# Side-chain swaps in a nanobody against a Hirschia response regulator receiver protein

The target is a response regulator receiver protein from Hirschia: MVIDNAQKSRARNPSILVVDDHANISKLVEAYIIKAGLSHIRIQHADCLEIACLKIESDTPDLILLDNLLPPHFDFRQSIKELDGAFSGPIILFSSEIPINIGEEDADQRLAAIISKDDISSKNFIETIQQQISI

The starting nanobody, numbered sequentially rather than by an antibody scheme, is: QVQLVESGGGLVQAGGSLRLSCTASGYTIKSDILAWYRQAPGKERELVAAISDYDRTHYADSVKGRFTISRDNTKNTVSLQMDSLKPEDTAVYYCNAQRVSERNYKEEDFWGQGTQVTVSS

Structure prediction before any mutation:
Amino acid sequence: MVIDNAQKSRARNPSILVVDDHANISKLVEAYIIKAGLSHIRIQHADCLEIACLKIESDTPDLILLDNLLPPHFDFRQSIKELDGAFSGPIILFSSEIPINIGEEDADQRLAAIISKDDISSKNFIETIQQQISI
Amino acid sequence: QVQLVESGGGLVQAGGSLRLSCTASGYTIKSDILAWYRQAPGKERELVAAISDYDRTHYADSVKGRFTISRDNTKNTVSLQMDSLKPEDTAVYYCNAQRVSERNYKEEDFWGQGTQVTVSS
């Protein structure tokens, strides 16, 4: 049985997968999404890339928020290498510290946007998410 | 209401084997990602093994080839067969189940209370 991907997407609420080894980050993201009146958006969490890949396979998210430091990786570019081939949707780098020299490597072109965790309460955070999750 | 109960932990000599089991009650694991985590004293909790609802598995590098995760949806159980145990495998092992609740669109993340595994040299 072949299911139309567009129809399948319309049958499910959009989802964000937060990939961060600190579980409180996904709870904060969920809180600000609800505050913005977007409580239909499902927030999922993965504390490591292995869990993230399993969740992508089970229920492909519409957007990934990816932490820069995700052990054993010291840089988001290593994490993107592992995600490449498993997920083709938008990835936002969501980090407390933004790496210097963004834009200089091929992996940087994979990012749809960059948001500092310090800006989670900002209007820009919600607007950036909405730009990546289309109707 | 929802409970995950681990069993099978204990004391074993290096080179030995243990089988951990985790049974869910009040909750059907059929559509979940299931995992075993462990935490040794003074260390952060780490993923040991995970199995998806499509039976895809992942293992930490430190346990590959020695540990095997499996699920039995009819018994509502996830298991971890641990062979060739080493003293560094000593930790509290936790069962974990994750899925998104369709009723309220929130991810539900359930943890067992943990079972001690001690590997003596």

All structures and binding outcomes here are computed predictions, and none has been checked by experiment.

## Round 1: Ile33 to Phe and Ser52 to Lys

The binder's Ile33, in CDR1, rests against target Leu54 and Lys55, and its Ser52, in CDR2, also meets Leu54. If both swaps were made, would predicted binding suffer?

Yes, severely. No reliable bound arrangement emerges, so the starting design remains the reference. Larger side chains may crowd the target helix, though neither swap can be blamed alone.

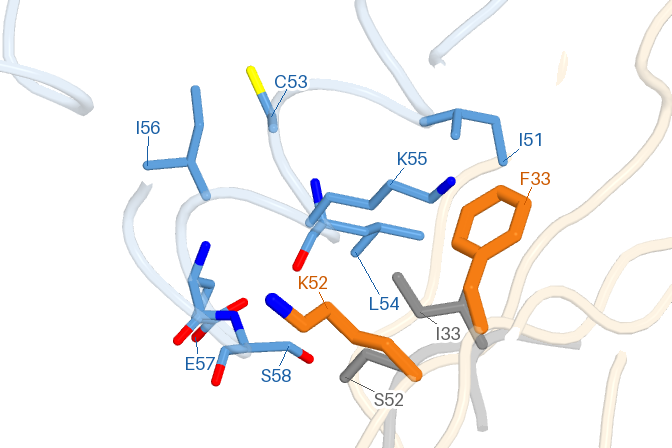
Ile33 to Phe and Ser52 to Lys are overlaid on the reference pose near target Leu54 and Lys55, with old side chains gray, new ones orange and target residues blue. In every panel, a dashed line is a polar contact in that particular model; the text follows the consensus of the predictions, so the two can differ.

## Round 2: Ala50 to Trp and Glu107 to Tyr

Binder Ala50, in CDR2, grazes target Ile51 and Leu54. Glu107, in CDR3, lies against target Gln44, hydrogen-bonds to the His45 backbone and forms a salt bridge with Lys55. True or false: these swaps would cost some predicted binding.

True, much is lost, and the variant has no dependable placement. Extra bulk, the missing negative charge or both could be responsible.

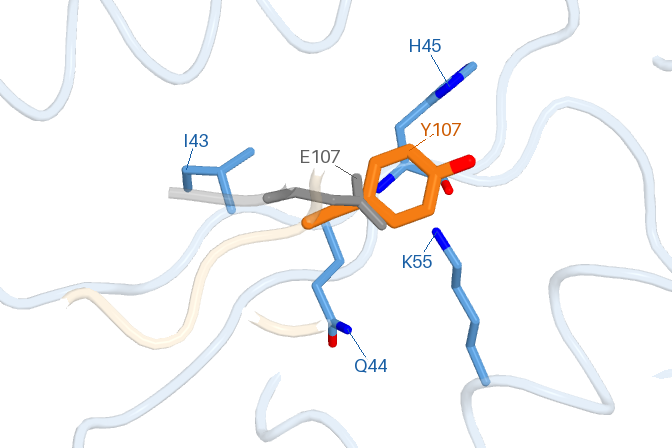
Glu107 to Tyr is overlaid on the reference pose beside target Gln44, His45 and Lys55.

## Round 3: Ile33 to Phe and Glu107 to Asp

Binder Ile33 and Glu107 both meet target Lys55, through packing and charge pairing respectively. Does swapping them affect modelled binding?

It seems to: binding weakens greatly, leaving the complex uncertain. Aspartate keeps the charge but is a carbon shorter and may not reach, while the phenylalanine ring may fit poorly.

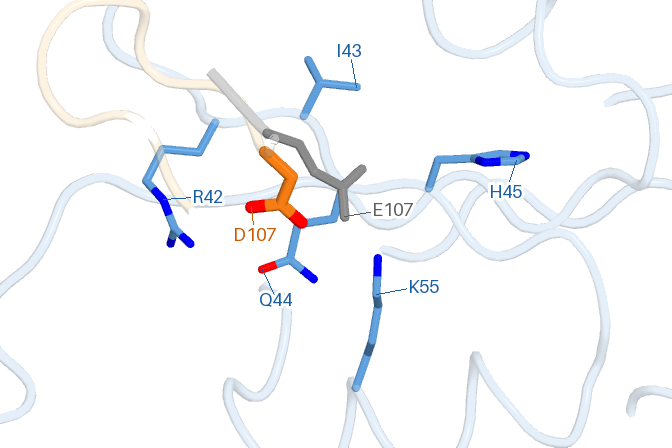
Glu107 to Asp is shown with target Gln44, His45 and Lys55.

## Round 4: Ser52 to Arg and Tyr105 to Glu

Binder Ser52 sits against target Leu54, while Tyr105, in CDR3, brushes target Arg42 and Ile43. Does this variant lose predicted affinity?

Yes, a great deal, and its contacts cannot be assigned. As in round 1, a long, charged residue at position 52 may be awkward beside the target's leucine, but the second swap clouds that inference.

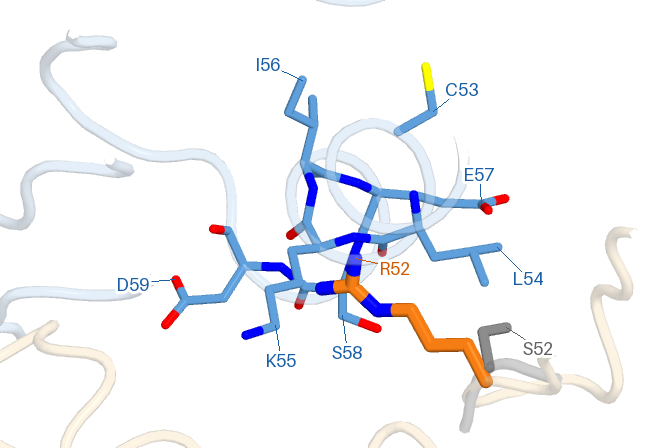
Ser52 to Arg is overlaid on the reference pose near target Leu54, Glu57 and Ser58.

## Round 5: Tyr54 to Glu and Gln98 to Trp

Binder Tyr54, in CDR2, skims target Glu57 and Ser58. Gln98, in CDR3, leans on target Lys55 and hydrogen-bonds to it. Would this variant be preferred over the reference?

No, the reference is predicted to bind far better, and the variant finds no convincing pose. Tryptophan lacks glutamine's oxygen for accepting a bond from lysine, and the new glutamate might repel target Glu57.

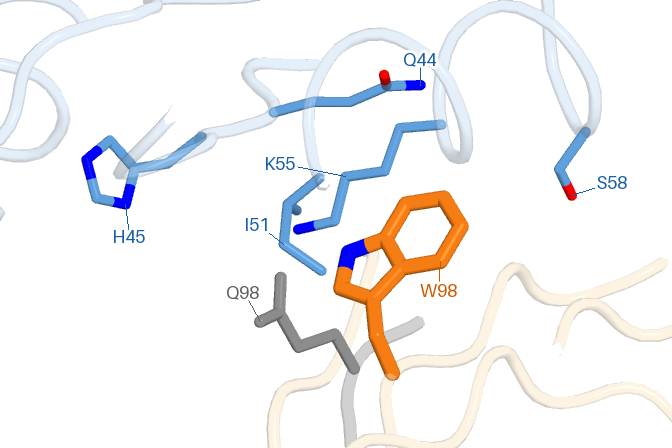
Gln98 to Trp appears among target Gln44, Ile51 and Lys55.

## Round 6: Glu107 to Phe

Binder Glu107 links the target's strand, at Gln44 and His45, to its helix, at Lys55. Does phenylalanine here undermine what the reference does well?

Yes, predicted binding falls sharply, with no trustworthy complex. This lone swap shows that the position matters, probably because a nonpolar ring can replace neither the salt bridge nor the backbone hydrogen bond.

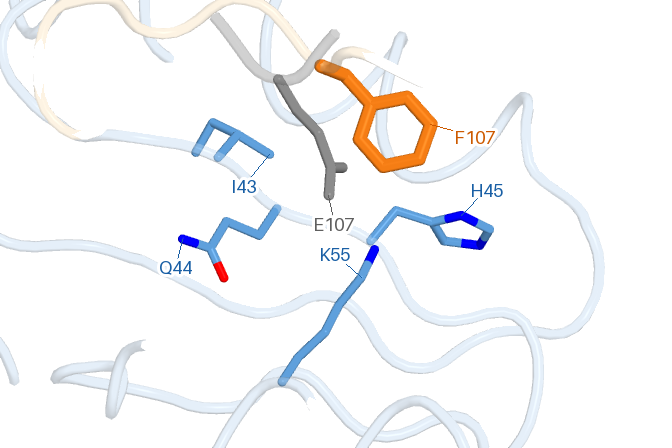
Glu107 to Phe is shown beside target Gln44, His45 and Lys55.

## Round 7: Ile33 to Tyr and Glu107 to Ser

Binder Ile33 lies over target Leu54 and Lys55, and binder Glu107 pairs with that lysine. If both were swapped, would modelled binding suffer?

Yes, heavily, and the binder's placement becomes unclear. Serine is short and uncharged, so it presumably gives up the pairing, while tyrosine may crowd the helix.

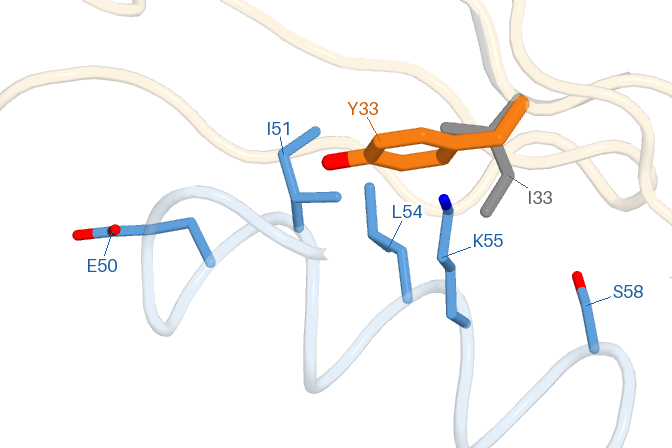
Ile33 to Tyr is overlaid on the reference pose near target Ile51, Leu54 and Lys55.

## Round 8: Ile33 to Trp and Ile51 to Leu

Binder Ile33 presses on target Leu54 and Lys55, while the binder's own Ile51, in CDR2, only grazes that leucine. True or false: these swaps would reduce predicted binding.

True, by a wide margin, and no credible pose remains. Every aromatic tried at position 33 accompanies a large loss, suggesting limited room, although none is tested alone.

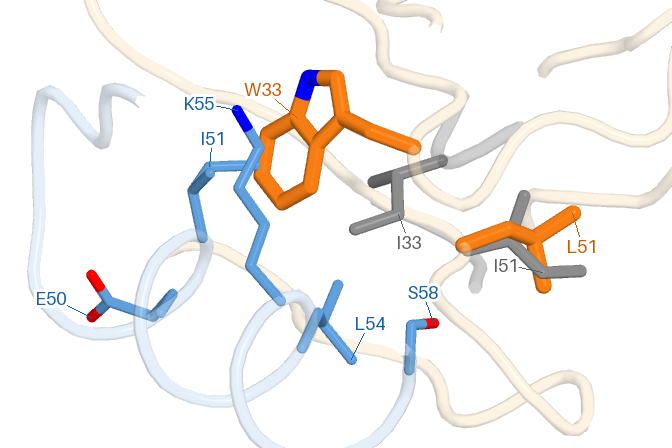
Binder Ile33 to Trp and Ile51 to Leu are overlaid on the reference pose near target Leu54 and Lys55.

## Round 9: Ala50 to Ile and Arg56 to Asn

Binder Ala50 lightly touches target Ile51 and Leu54, and Arg56, also in CDR2, forms a salt bridge with target Glu57. Do these swaps affect computed binding?

They seem to: it becomes far weaker, without a reliable complex to inspect. Asparagine cannot supply the positive charge, and isoleucine may be too large for alanine's space.

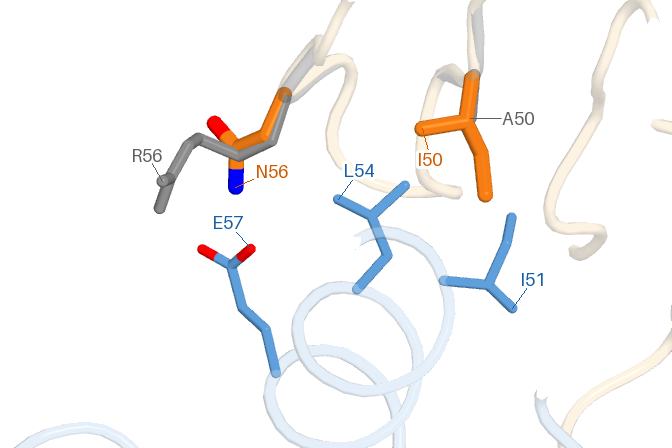
Ala50 to Ile and Arg56 to Asn are overlaid on the reference pose beside target Ile51, Leu54 and Glu57.

## Round 10: Tyr105 to Gly and Lys106 to Arg

In the binder's CDR3, Tyr105 makes glancing contact with target Arg42 and Ile43, as Lys106 does with target Glu30. Does this variant lose affinity?

No, it gains predicted affinity and becomes the reference. Arg106 forms a salt bridge with target Glu30, while Gly105 just brushes target Arg42. Arginine's broad charged group suits a carboxylate, and glycine may help the loop present it, but their contributions cannot be separated.

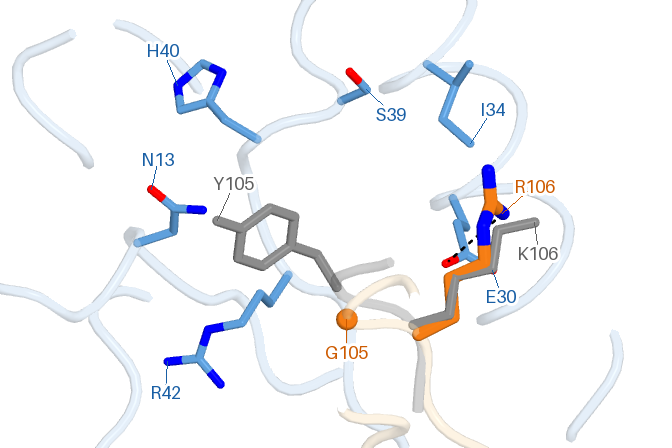
Tyr105 to Gly and Lys106 to Arg are shown with target Glu30, Ile34 and Arg42.

## Round 11: Asp53 to Ser and Glu107 to Asp

Binder Asp53, in CDR2, hydrogen-bonds to target Ser58, and binder Glu107 holds target Gln44, His45 and Lys55. Would this variant be preferred for engaging the target?

No, the reference is expected to bind better. Ser53 scarcely reaches target Ser58. Asp107 stays against target Gln44 but loses the hydrogen bond and salt bridge, suggesting that this position needs length as well as charge.

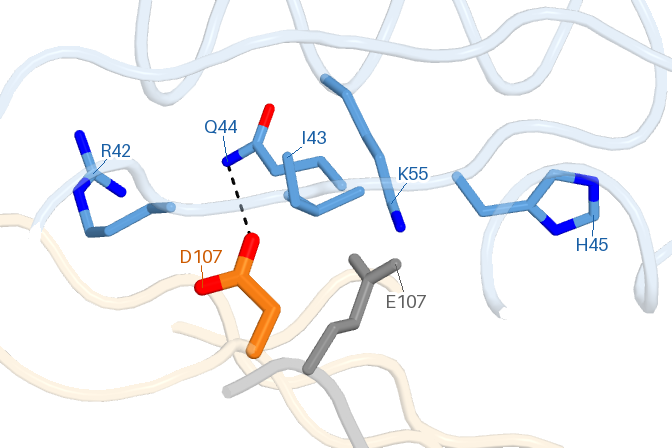
Glu107 to Asp appears beside target Gln44, His45 and Lys55.

## Round 12: Arg106 to Lys and Glu107 to Ser

Binder Arg106 and Glu107 pair with target Glu30 and Lys55, respectively. Do these swaps undermine the reference's hold?

Yes, modelled binding weakens and the pose shifts. Lys106 still bridges to target Glu30, whereas Ser107 keeps only its packing against target Gln44. Losing glutamate's polar contacts is therefore the likelier cause.

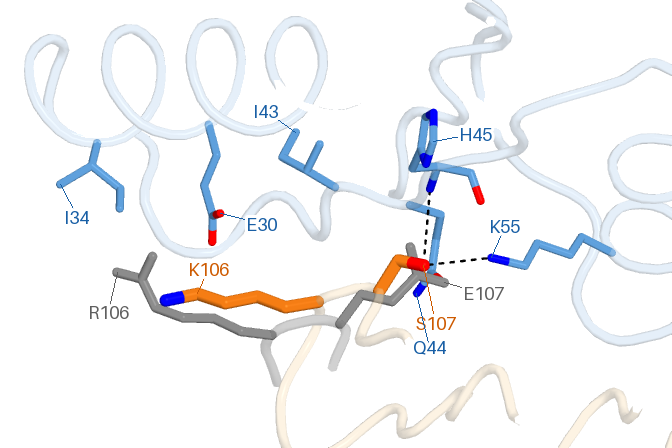
Arg106 to Lys and Glu107 to Ser are shown with target Glu30, Gln44, His45 and Lys55.

## Round 13: Arg56 to Phe and Gly105 to Pro

Binder Arg56 pairs with target Glu57, and binder Gly105 skims target Arg42. If these swaps were made, would predicted binding suffer?

Yes, greatly, and no clear binding mode survives. Phenylalanine removes the charge facing target Glu57, while proline may force an unsuitable bend in CDR3.

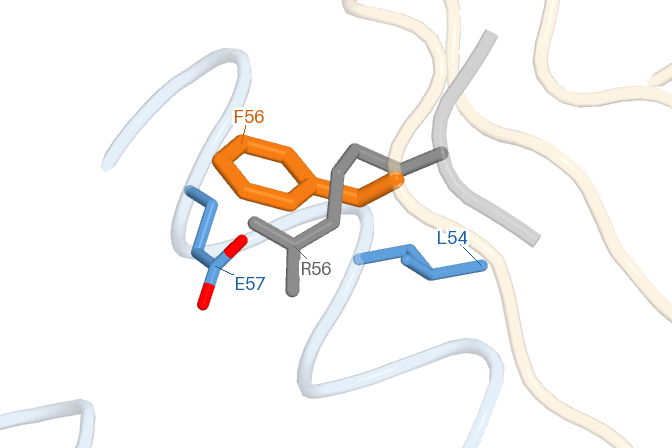
Arg56 to Phe is shown beside target Leu54 and Glu57.

## Round 14: Glu107 to Phe alongside Arg106

Binder Glu107 still contacts target Gln44, His45 and Lys55, and its neighbour now has a salt bridge too. True or false: phenylalanine would cost this reference some predicted binding.

True, the loss is large and the pose uncertain. The neighbouring bridge apparently cannot make up for the glutamate.

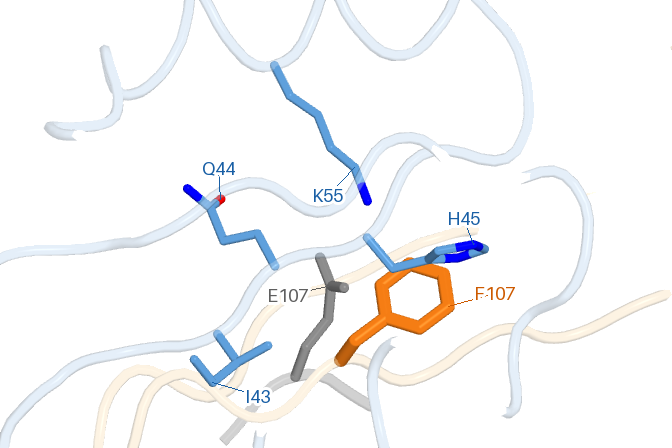
Glu107 to Phe appears with target Ile43, Gln44, His45 and Lys55.

## Round 15: Ser52 to Ala

Binder Ser52 rests against target Leu54, and alanine removes only its hydroxyl. Does this affect modelled binding?

It seems to: binding improves, and Ala52 joins the reference. It keeps the leucine contact, while binder Arg56 gains hydrogen bonds to target Ser58 and the backbone of target Leu54. A small nonpolar group probably suits the leucine better and may let CDR2 settle against the helix.

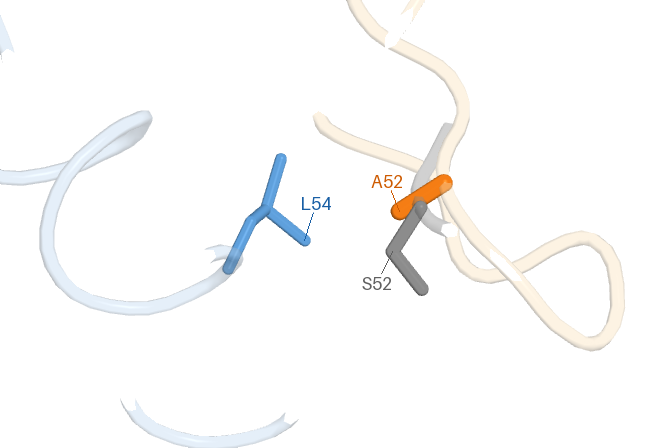
Ser52 to Ala is shown next to target Leu54.

## Round 16: Tyr54 to Arg and Asp109 to Ile

In this reference, neither binder Tyr54 in CDR2 nor Asp109 in CDR3 touches the target consistently. Does the variant lose affinity?

No, predicted affinity rises, and both swaps are carried forward. Arg54 makes no lasting contact and Ile109 merely grazes target His45, so the contacts do not explain the gain.

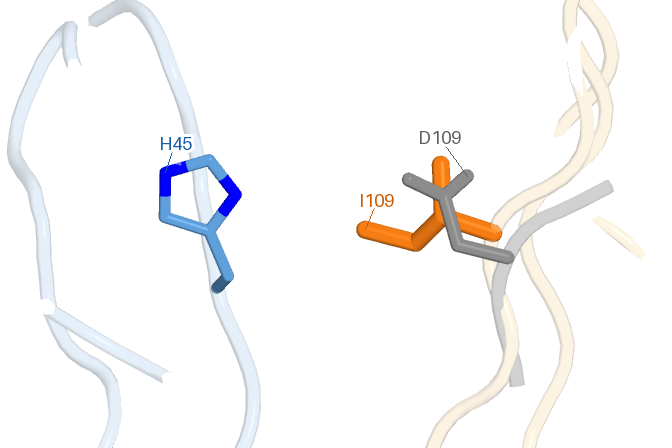
Asp109 to Ile is shown near target His45.

## Round 17: Glu107 to Phe alongside Ile109

In the updated reference, binder Glu107 retains its contacts with target Gln44, His45 and Lys55. Would the phenylalanine variant be preferred here?

No, the reference binds far better in the prediction, and the variant cannot be placed reliably. The same result in each background points to a lasting need for glutamate's polar contacts.

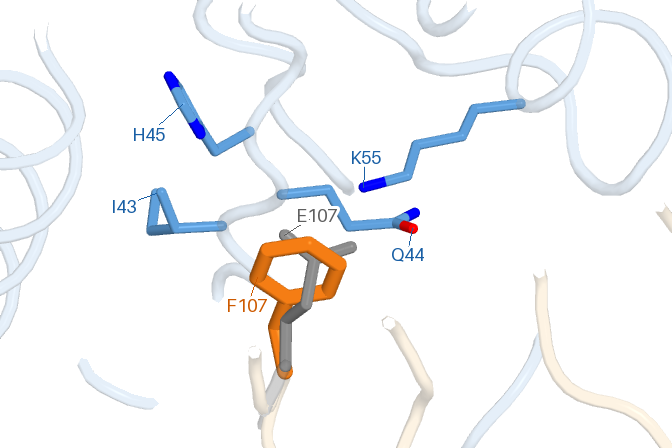
Glu107 to Phe is overlaid on the reference pose beside target Gln44, His45 and Lys55.

## Round 18: Arg56 to Ile

Binder Arg56 lies along target Leu54 and Glu57, forms a salt bridge with the latter, and hydrogen-bonds to target Ser58 and the Leu54 backbone. Does isoleucine undermine this arrangement?

Yes, predicted binding weakens, so arginine stays. Ile56 keeps only packing against target Glu57. Binder Ala52 also loses its contact with target Leu54, and binder Asp53 its bond to target Ser58, suggesting that arginine steadies the surrounding loop.

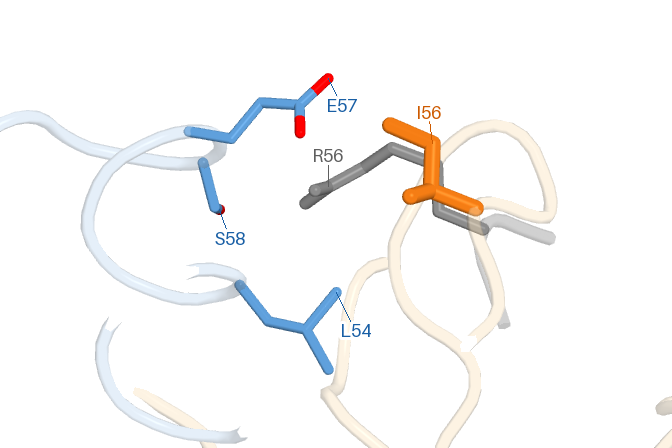
Arg56 to Ile is shown with target Leu54, Glu57 and Ser58.

## The resulting design

The best design comes from round 16 and is predicted to bind far better than the start. It carries Ser52 to Ala, Tyr54 to Arg, Tyr105 to Gly, Lys106 to Arg and Asp109 to Ile.

Its sequence is: QVQLVESGGGLVQAGGSLRLSCTASGYTIKSDILAWYRQAPGKERELVAAIADRDRTHYADSVKGRFTISRDNTKNTVSLQMDSLKPEDTAVYYCNAQRVSERNGREEIFWGQGTQVTVSS

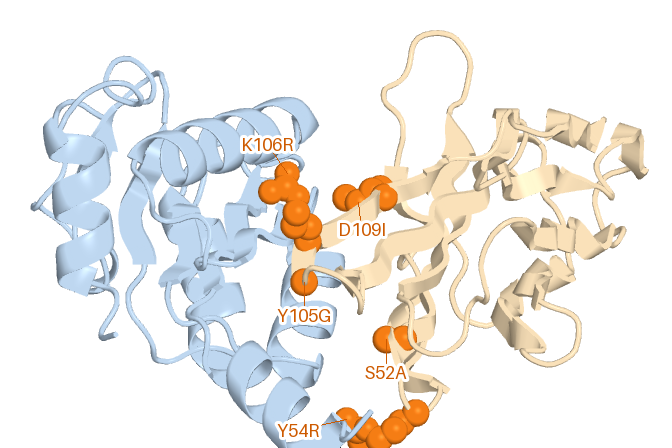
The whole final complex shows the target in pale blue and the binder in pale orange, with side chains that differ from the start as orange spheres.

## What this target wants from a binder

The predictions favor long, charged side chains that reach complementary partners. Binder Glu107 is the clearest case, engaging target Lys55 and the His45 backbone. Binder Arg56 similarly holds target Glu57 and the adjoining helix. A positive residue at binder position 106 can pair with target Glu30, and arginine there is favored together with Gly105.

Against target Leu54, the predictions favor modest nonpolar side chains, the binder's Ala52 and Ile33. The modelled interface also uses binder Asp53 and Gln98 to hydrogen-bond to target Ser58 and Lys55, respectively. Other contacts go untested: binder Tyr37 with target Asp47, binder Leu47 with target Cys48 and Ile51, and binder His58 with target Glu50. Binder Arg54 and Ile109 are favored as a pair, for unclear reasons.

The predictions argue most directly against phenylalanine at binder position 107 and isoleucine at 56, and no other replacement tried at either site accompanies a gain. On the weaker evidence of paired swaps, they also disfavor aromatics at 33, bulk at 50 or 98, and long positive side chains at 52.